The starting design is a 70-residue minibinder that lays its first strand alongside a strand of its target, the small ubiquitin-related modifier (SUMO).

Target sequence: MADEKPKEGVKTENDHINLKVAGQDGSVVQFKIKSHTPLSKLMKAYCERQGLTTRQIRFRFDGQPINETDTPAQLEMEDEDTIDVFQQQTGGLISWCIKKIRV

Starting design: PPPYGIRFMILVDVDTGGYVIVFYLAEDDRRRVWVDVDPRMSLAETRRRAEAYMRDEAFLRRISAIMRAQ

A model of the two together, with the target as the first chain:
């Protein structure tokens, strides 16, 4: 078993922020993202992990929709800010389906 | 109580698509360090690695000094 000393693997850079993505079921997934990375990348990663498609859900920050090209810096997000997820279905039905996540 | 006042969390790194272990001071969670893991590691494997770090006194002493000097 290799016992890897952390001196080369430990990082202290401050150009990332931690964001929480909260579902209506109370689930939270946390992401580490650079301030200039498009939030579409985070939204895609969220959908992949939850088994959802981007057409099934909407993402909001401070009650406003997040556009695919928005970045944390553009929306002035701060560390530990929360993005809210809402289920929406095409076709006019009441849409919701936030997969329960056991953590 | 957490050893050396240190706790951890596991985040998804948007850029690599893998997990990252973030260690932080319980008293000031803005003082933190992180450790990348193999991007192919599962969440369960990553949690086990993080828990092993939490039992490694030399590691905890070292990162405590780093974080408290921030």
């Amino acid at each position: 078993m290799a016992d890897e000393k952390p001196k080369e693997g430990v990082k202290t850079e401050n150009d990332h922020i931690n964001l929480k993505v909260a579902g209506q079921d109370g689930s939270v997934v946390q992401f580490k993202i650079k301030s200039h990375t498009p939030l579409s990348k985070l939204m895609k990663a969220y959908c992949e992990r939850q088994g959802l498609t981007t057409r099934q859900i909407r993402f909001r920050f401070d009650g406003q929709p997040i556009n695919e090209t928005d970045t944390p810096a553009q929306l002035e997000m701060e560390d530990e800010d929360t993005i809210d997820v809402f289920q929406q279905q095409t076709g006019g039905l009441i849409s919701w389906c936030i997969k329960k996540i056991r953590v | 109580p957490p050893p050396y006042g240190i706790r951890f969390m596991i985040l998804v790194d948007v850029d690599t698509g893998g997990y990252v272990i973030v260690f932080y001071l319980a008293e000031d969670d803005r003082r933190r360090v992180w450790v990348d893991v193999d991007p192919r590691m599962s969440l369960a494997e990553t949690r086990r690695r993080a828990e092993a770090y939490m039992r490694d006194e030399a590691f905890l002493r070292r990162i405590s000094a780093i974080m408290r000097a921030q």

Binder Val12 and Val14 make backbone hydrogen bonds along the target's Gln30 to Lys32 stretch, and the Val14 side chain nestles among target Phe31, Ile33, Lys41 and Leu42. The binder's third strand meets the target loop around Val10 and Lys11, and salt bridges flank these contacts. All structures and binding outcomes here are computational estimates, and none has been measured.

Each step makes one mutation in the best design so far, and only improvements are carried forward.

Step 1. What does Val33Arg do in the binder's third strand?

Result: Predicted affinity decreases, so valine stays. Val33 rests against target Val10 and Thr12, whereas the arginine cannot be placed reliably. A compact, branched side chain probably suits this loop better than a long, charged one.

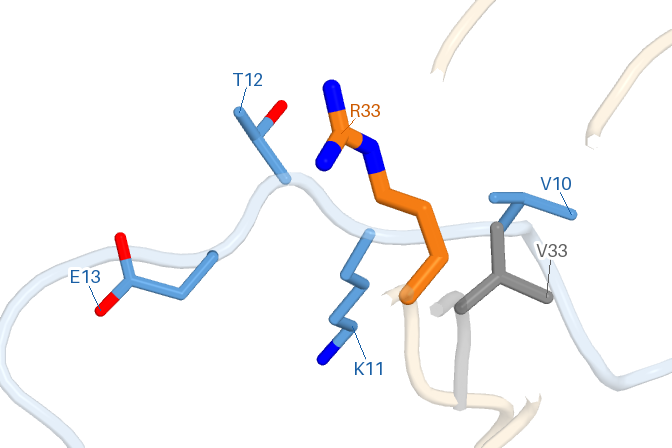
Binder Val33Arg is shown near target Val10 and Thr12, with the old side chain gray, the new one orange and target residues blue. The close-ups each come from a single predicted structure, whose polar contacts are dashed; the text counts only contacts that most of the models share.

Step 2. How does Met9Lys, in the binder's first strand, fare?

Result: The design is far more likely to bind, by the model, and Lys9 is carried forward. Methionine only grazes target Asn18, Gln30 and Glu80, while lysine forms a salt bridge with Glu80. That charge pairing appears to outweigh the loss of packing between binder Trp34 and target Glu13.

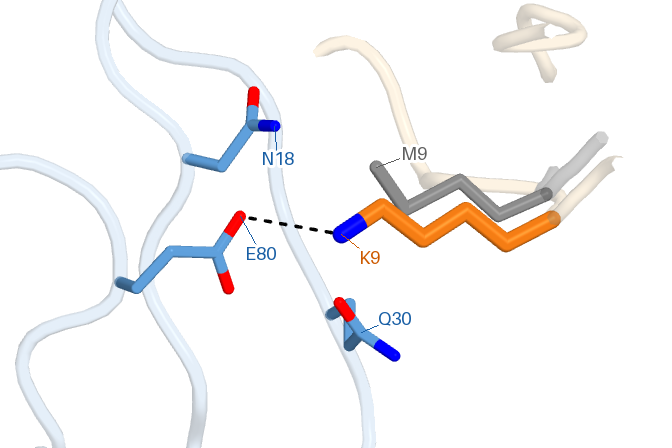
Binder Met9Lys appears with target Asn18, Gln30 and Glu80.

Step 3. What follows from Tyr53Lys in the binder's first helix?

Result: Predicted affinity is about the same, and tyrosine remains. A glancing contact with target Glu8 becomes a salt bridge. Glu8 lies in a loop near the start of the target chain, where mobility and competition from water may make an ion pair worth little.

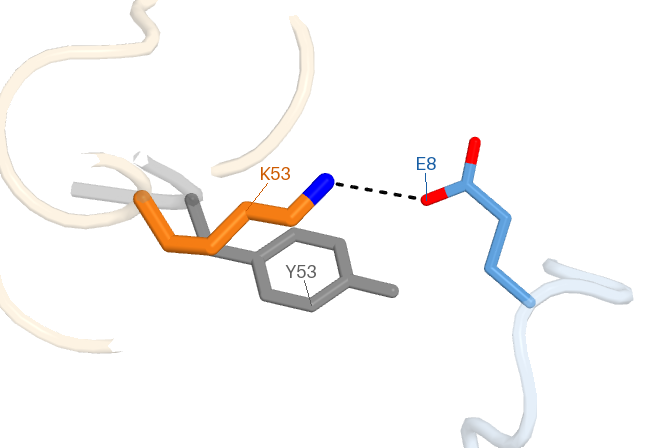
Binder Tyr53Lys is drawn beside target Glu8.

Step 4. What happens with Gly17Tyr in the binder's second strand?

Result: This variant is inferior by the score and is set aside. The backbone hydrogen bond to target Arg49 survives, the ring lies against target Ala45 and Glu48, and binder Asp13 pairs with target Lys32. The added contacts do not explain the decline; perhaps the backbone here needs glycine's freedom.

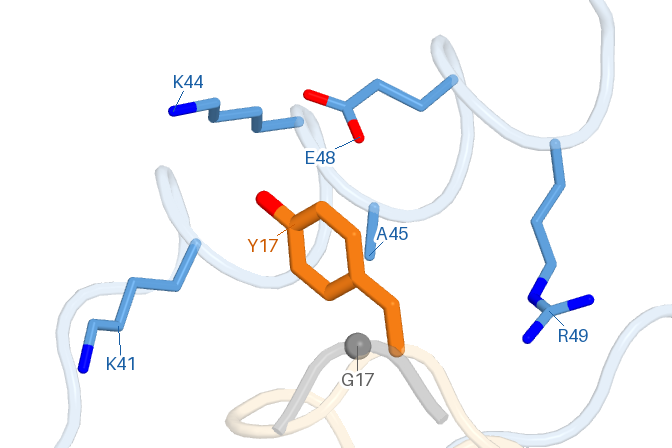
Binder Gly17Tyr is shown with target Ala45, Glu48 and Arg49.

Step 5. How does the design respond to Lys9Leu in its first strand?

Result: Predicted affinity decreases sharply, so Lys9 stays. Leucine cannot form the salt bridge to target Glu80 and only brushes Gln30, while binder Val20 loses its contact with target Lys32. Binder Asp13 and Trp34 pick up contacts with target Lys32 and Glu13 respectively, but these apparently cannot replace the missing charge.

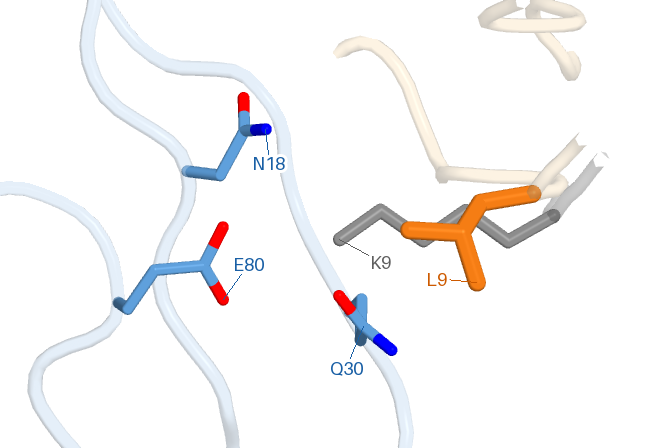
Target Asn18, Gln30 and Glu80 are drawn around binder Lys9Leu.

Step 6. What is the effect of Gly18Glu in the binder's second strand?

Result: By the model, the design is less likely to bind, and glycine is retained. Either residue makes only marginal contact with target Arg49, so the added negative charge earns no salt bridge. Binder Val20 also comes away from target Lys32, which may contribute.

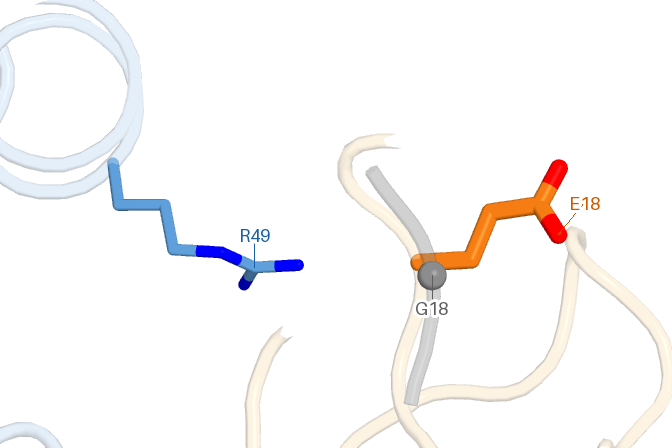
Binder Gly18Glu appears beside target Arg49.

Step 7. What does Val14Tyr do in the loop after the binder's first strand?

Result: The variant is far inferior by the score and is dropped. Valine fits among target Phe31, Ile33, Lys41 and Leu42 while its backbone bonds to that of Lys32. Tyrosine has no dependable placement, suggesting that this largely nonpolar pocket cannot accept its bulk or its hydroxyl group.

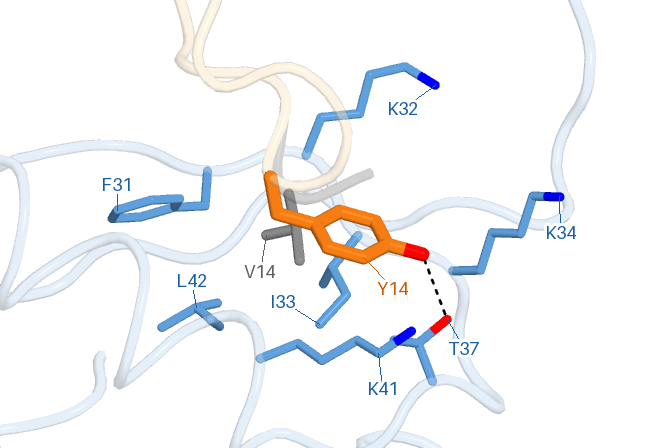
Binder Val14Tyr is shown with target Phe31, Ile33, Lys41 and Leu42.

Step 8. How does Phe59Val, in the binder's second helix, turn out?

Result: Binding is much less likely, by the model, so phenylalanine stays. Phe59 hardly reaches target Val10, and the position of the valine replacing it is uncertain. So faint a contact does not account for the loss; the ring may instead support the binder's own fold.

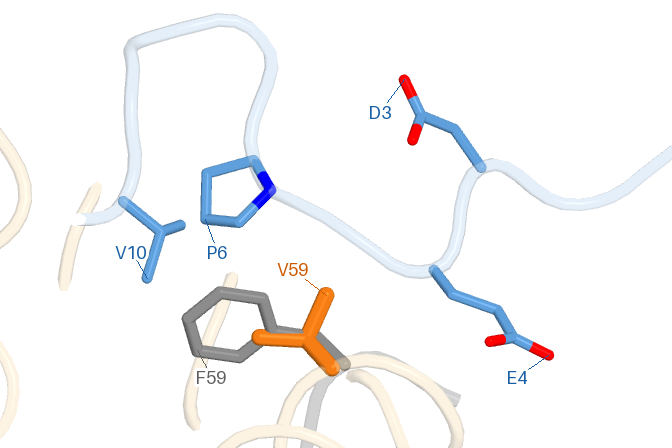
Binder Phe59Val is drawn with target Glu4, Pro6 and Val10.

Step 9. What comes of Val14Phe, back in the binder's loop?

Result: Predicted affinity decreases steeply, and Val14 is kept. Where valine sits against target Phe31, Ile33 and Leu42, phenylalanine finds no well-defined position. Since it lacks tyrosine's hydroxyl and also fares badly, ring size is the likelier problem for both.

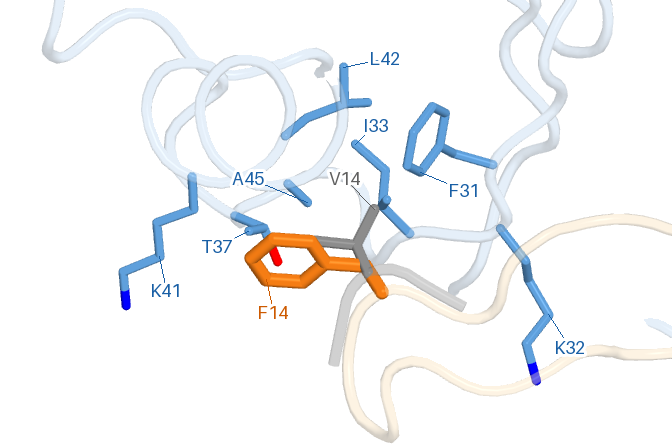
Target Phe31, Ile33, Lys41 and Leu42 accompany binder Val14Phe.

Step 10. What does Lys9Gln change in the binder's first strand?

Result: The design is inferior by the score, so lysine remains. Glutamine skims target Gln30 and Glu80, and the salt bridge to Glu80 is gone. A polar but neutral side chain seems an inadequate substitute for a positive charge.

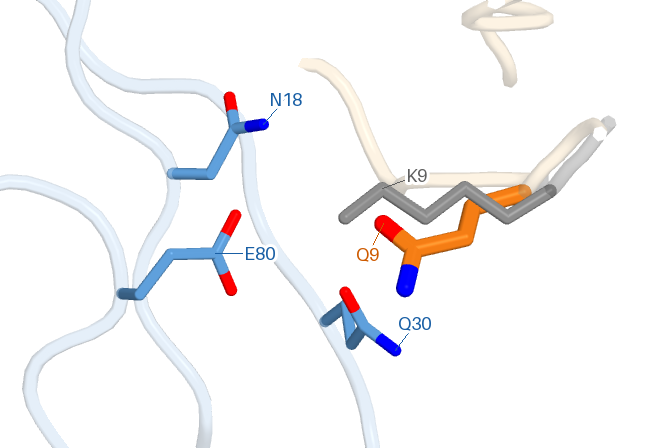
Binder Lys9Gln is shown with target Asn18, Gln30 and Glu80.

Step 11. How does Arg62Tyr fare in the binder's second helix?

Result: By the score the two designs are about level, and Arg62 stays. Arginine lies against target Glu4 and forms a salt bridge with it, whereas tyrosine leans on target Val10. The mutation appears to trade a charged contact for a nonpolar one of similar value.

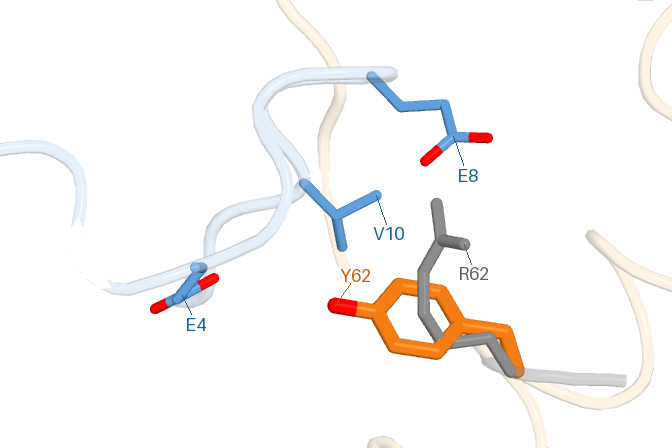
Binder Arg62Tyr appears with target Glu4, Glu8 and Val10.

Step 12. What happens with Lys9His in the binder's first strand?

Result: Predicted affinity decreases, and the mutation is not kept. Histidine settles against target Gln30, and binder Asp13 pairs with target Lys32, but the bridge to target Glu80 is lost. Being shorter than lysine and mostly uncharged at neutral pH, histidine is probably a poor partner for that acid.

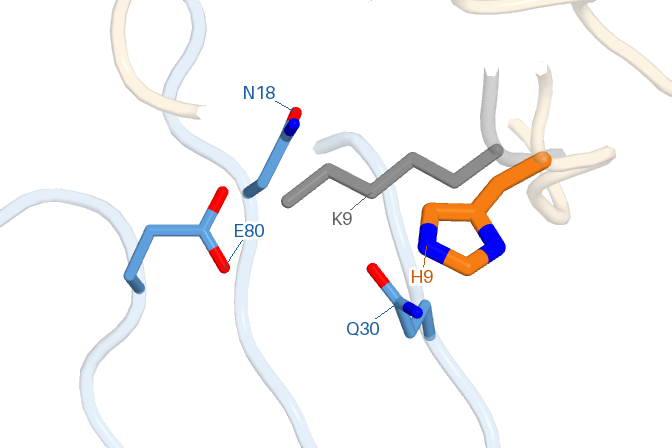
Binder Lys9His is drawn near target Asn18, Gln30 and Glu80.

Step 13. What is the effect of Val12Ile, further along the same binder strand?

Result: The design is about as likely to bind, by the model, so valine remains. Both residues make backbone hydrogen bonds with target Gln30 and Lys32 and press against Phe31 and Arg49. Both also favor strands, and isoleucine's extra carbon seems to add nothing useful.

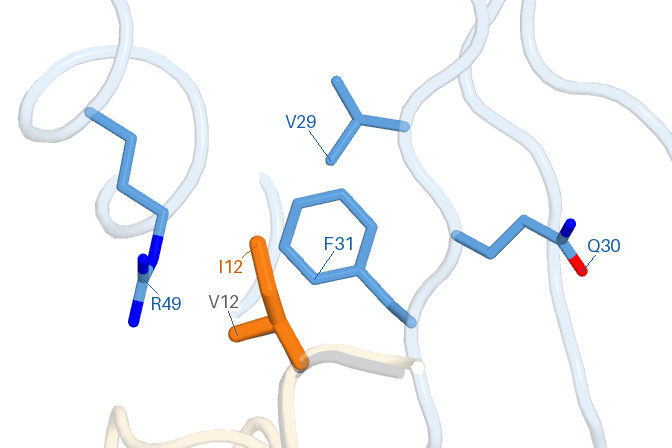
Binder Val12Ile is shown with target Gln30, Phe31 and Arg49.

Step 14. How does the design respond to Leu11Glu in its first strand?

Result: It is inferior by the score, and leucine stays. Leu11 spreads across target Asn18, Gln30, Phe31 and Lys32. Glutamate gains a hydrogen bond to Asn18 but loses the packing with Phe31 and Lys32, and it brings a negative charge close to target Glu80. Lost packing and repulsion may both contribute.

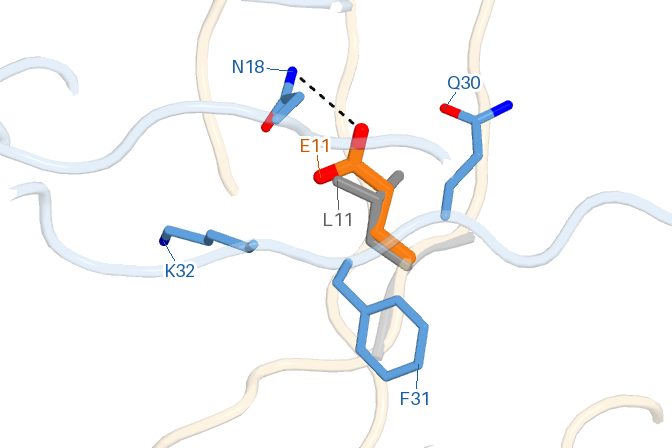
Binder Leu11Glu appears with target Asn18, Gln30, Phe31 and Lys32.

Step 15. What follows from Arg32Lys in the binder's third strand?

Result: Predicted affinity is essentially unchanged, and arginine is retained. Either side chain forms salt bridges with target Asp79 and Glu80, so the shared positive charge is probably what counts. Binder Lys9 gains a hydrogen bond to target Gln30, and binder Trp34 meets target Glu13, without evident benefit.

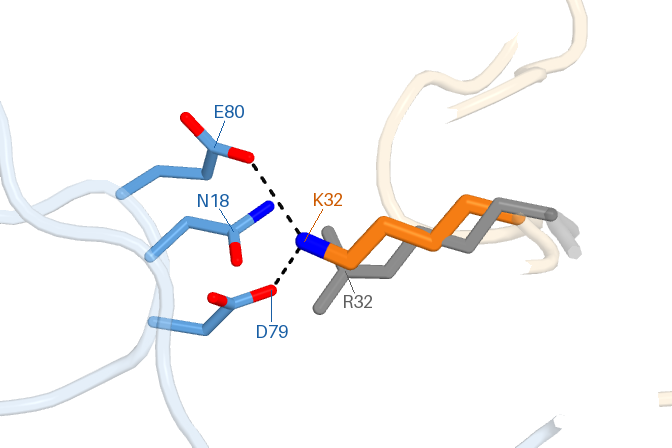
Binder Arg32Lys is drawn with target Asn18, Asp79 and Glu80.

Step 16. What does Asp15Tyr do in the loop between the binder's first two strands?

Result: The model makes this variant far less likely to bind, and it is discarded. Aspartate forms a salt bridge with target Lys41. Tyrosine instead lies against target Lys34, Thr37 and Lys41, with hydrogen bonds to Thr37 and the Lys34 backbone. The broader contact apparently cannot make up for the lost charge pair.

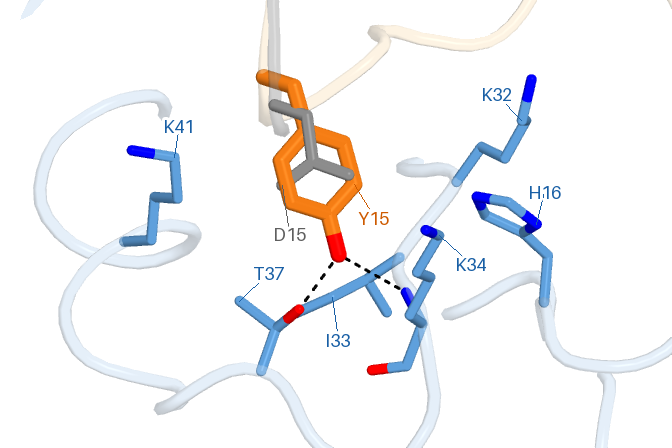
Binder Asp15Tyr is shown with target Lys34, Thr37 and Lys41.

Step 17. How does Asp15Glu turn out at the same binder position?

Result: Predicted affinity increases, and Glu15 joins Lys9 in the best design so far. Glutamate preserves the salt bridge with target Lys41 and adds a hydrogen bond to target Thr37. Its extra methylene group plausibly gives the acid enough reach to serve both partners.

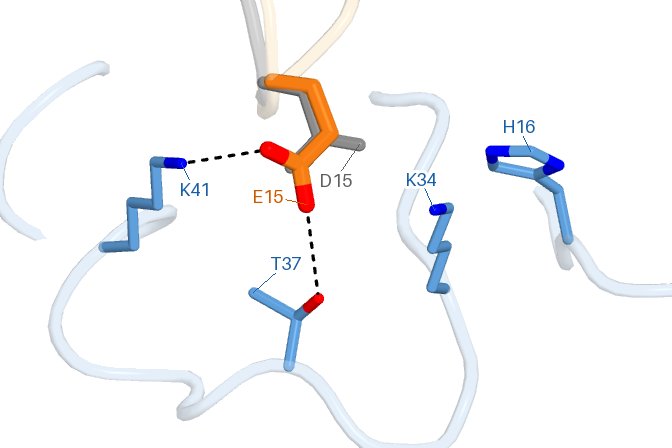
Binder Asp15Glu is shown with target Lys34, Thr37 and Lys41.

Step 18. What comes of Arg32His in the binder's third strand?

Result: Binding becomes less likely, by the model, so Arg32 stays. The salt bridges with target Asp79 and Glu80 give way to faint contacts with Asn18 and Asp79, and binder Val35 loses its packing with target Glu8. Given that lysine is tolerated here, the position seems to need a long, positive side chain.

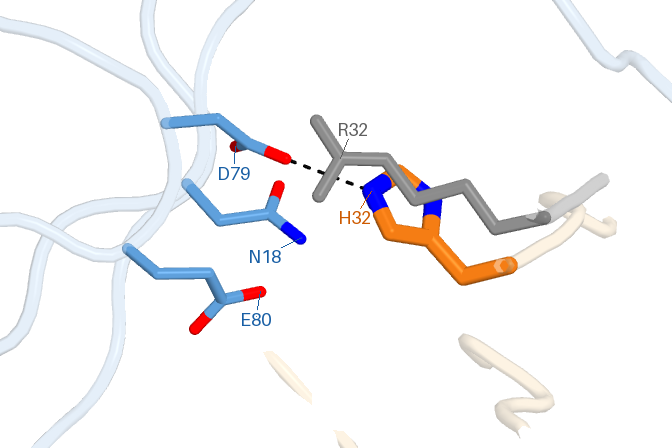
Binder Arg32His appears near target Asn18, Asp79 and Glu80.

Step 19. What happens with Val22Met in the binder's second strand?

Result: The variant is superior by the score, and Met22 is kept. Valine has no consistent contact with the target, and methionine only just reaches target Asn18. Binder Lys9 gains a hydrogen bond to target Gln30, while binder Val35 and Phe59 lose packing with target Glu8 and Val10 respectively. These mixed changes do not clearly explain the gain.

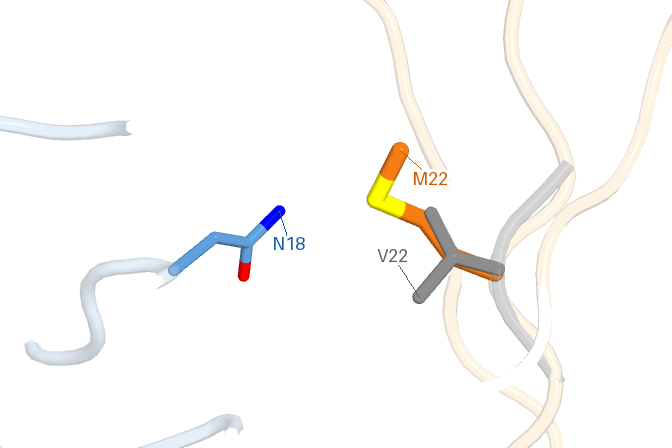
Binder Val22Met is drawn beside target Asn18.

The best design overall carries Met9Lys, Asp15Glu and Val22Met. Its interface is predicted with confidence, and by the model it is far more likely to bind than the starting design.

Final design: PPPYGIRFKILVDVETGGYVIMFYLAEDDRRRVWVDVDPRMSLAETRRRAEAYMRDEAFLRRISAIMRAQ

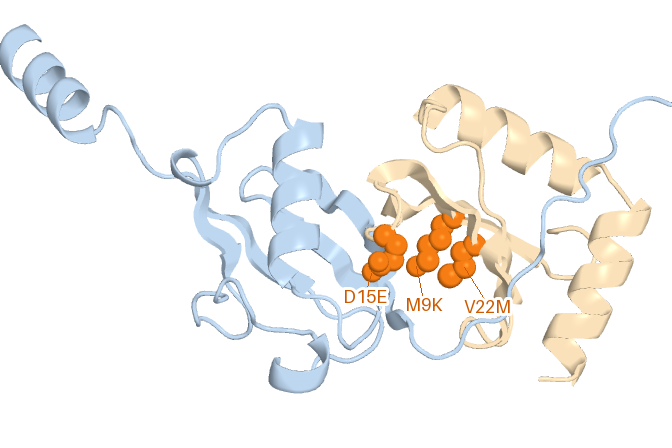
The final complex shows the target in pale blue and the binder in pale orange, with the side chains changed by Met9Lys, Asp15Glu and Val22Met as orange spheres.

Against this target, the predictions favor a binder strand that pairs with the backbone from Gln30 to Lys32 and presents aliphatic side chains: leucine at binder position 11, valine or isoleucine at 12, and a compact valine at 14. Around that core they favor matched charges, with lysine at binder position 9 for target Glu80, arginine or lysine at 32 for target Asp79 and Glu80, and an acid at 15 for target Lys41, preferably glutamate, which also reaches Thr37. Binder Val33 and Trp34 hold the target loop at Val10 and Lys11. Methionine at binder position 22 and phenylalanine at 59 are each preferred to valine despite little direct contact.

The predictions disfavor aromatic rings at binder position 14, neutral replacements at 9, 15 or 32, glutamate at 11, arginine at 33, and the larger residues tried in place of Gly17 and Gly18. They do not reward added contacts as such, particularly when the price is one of the salt bridges beside the paired strands.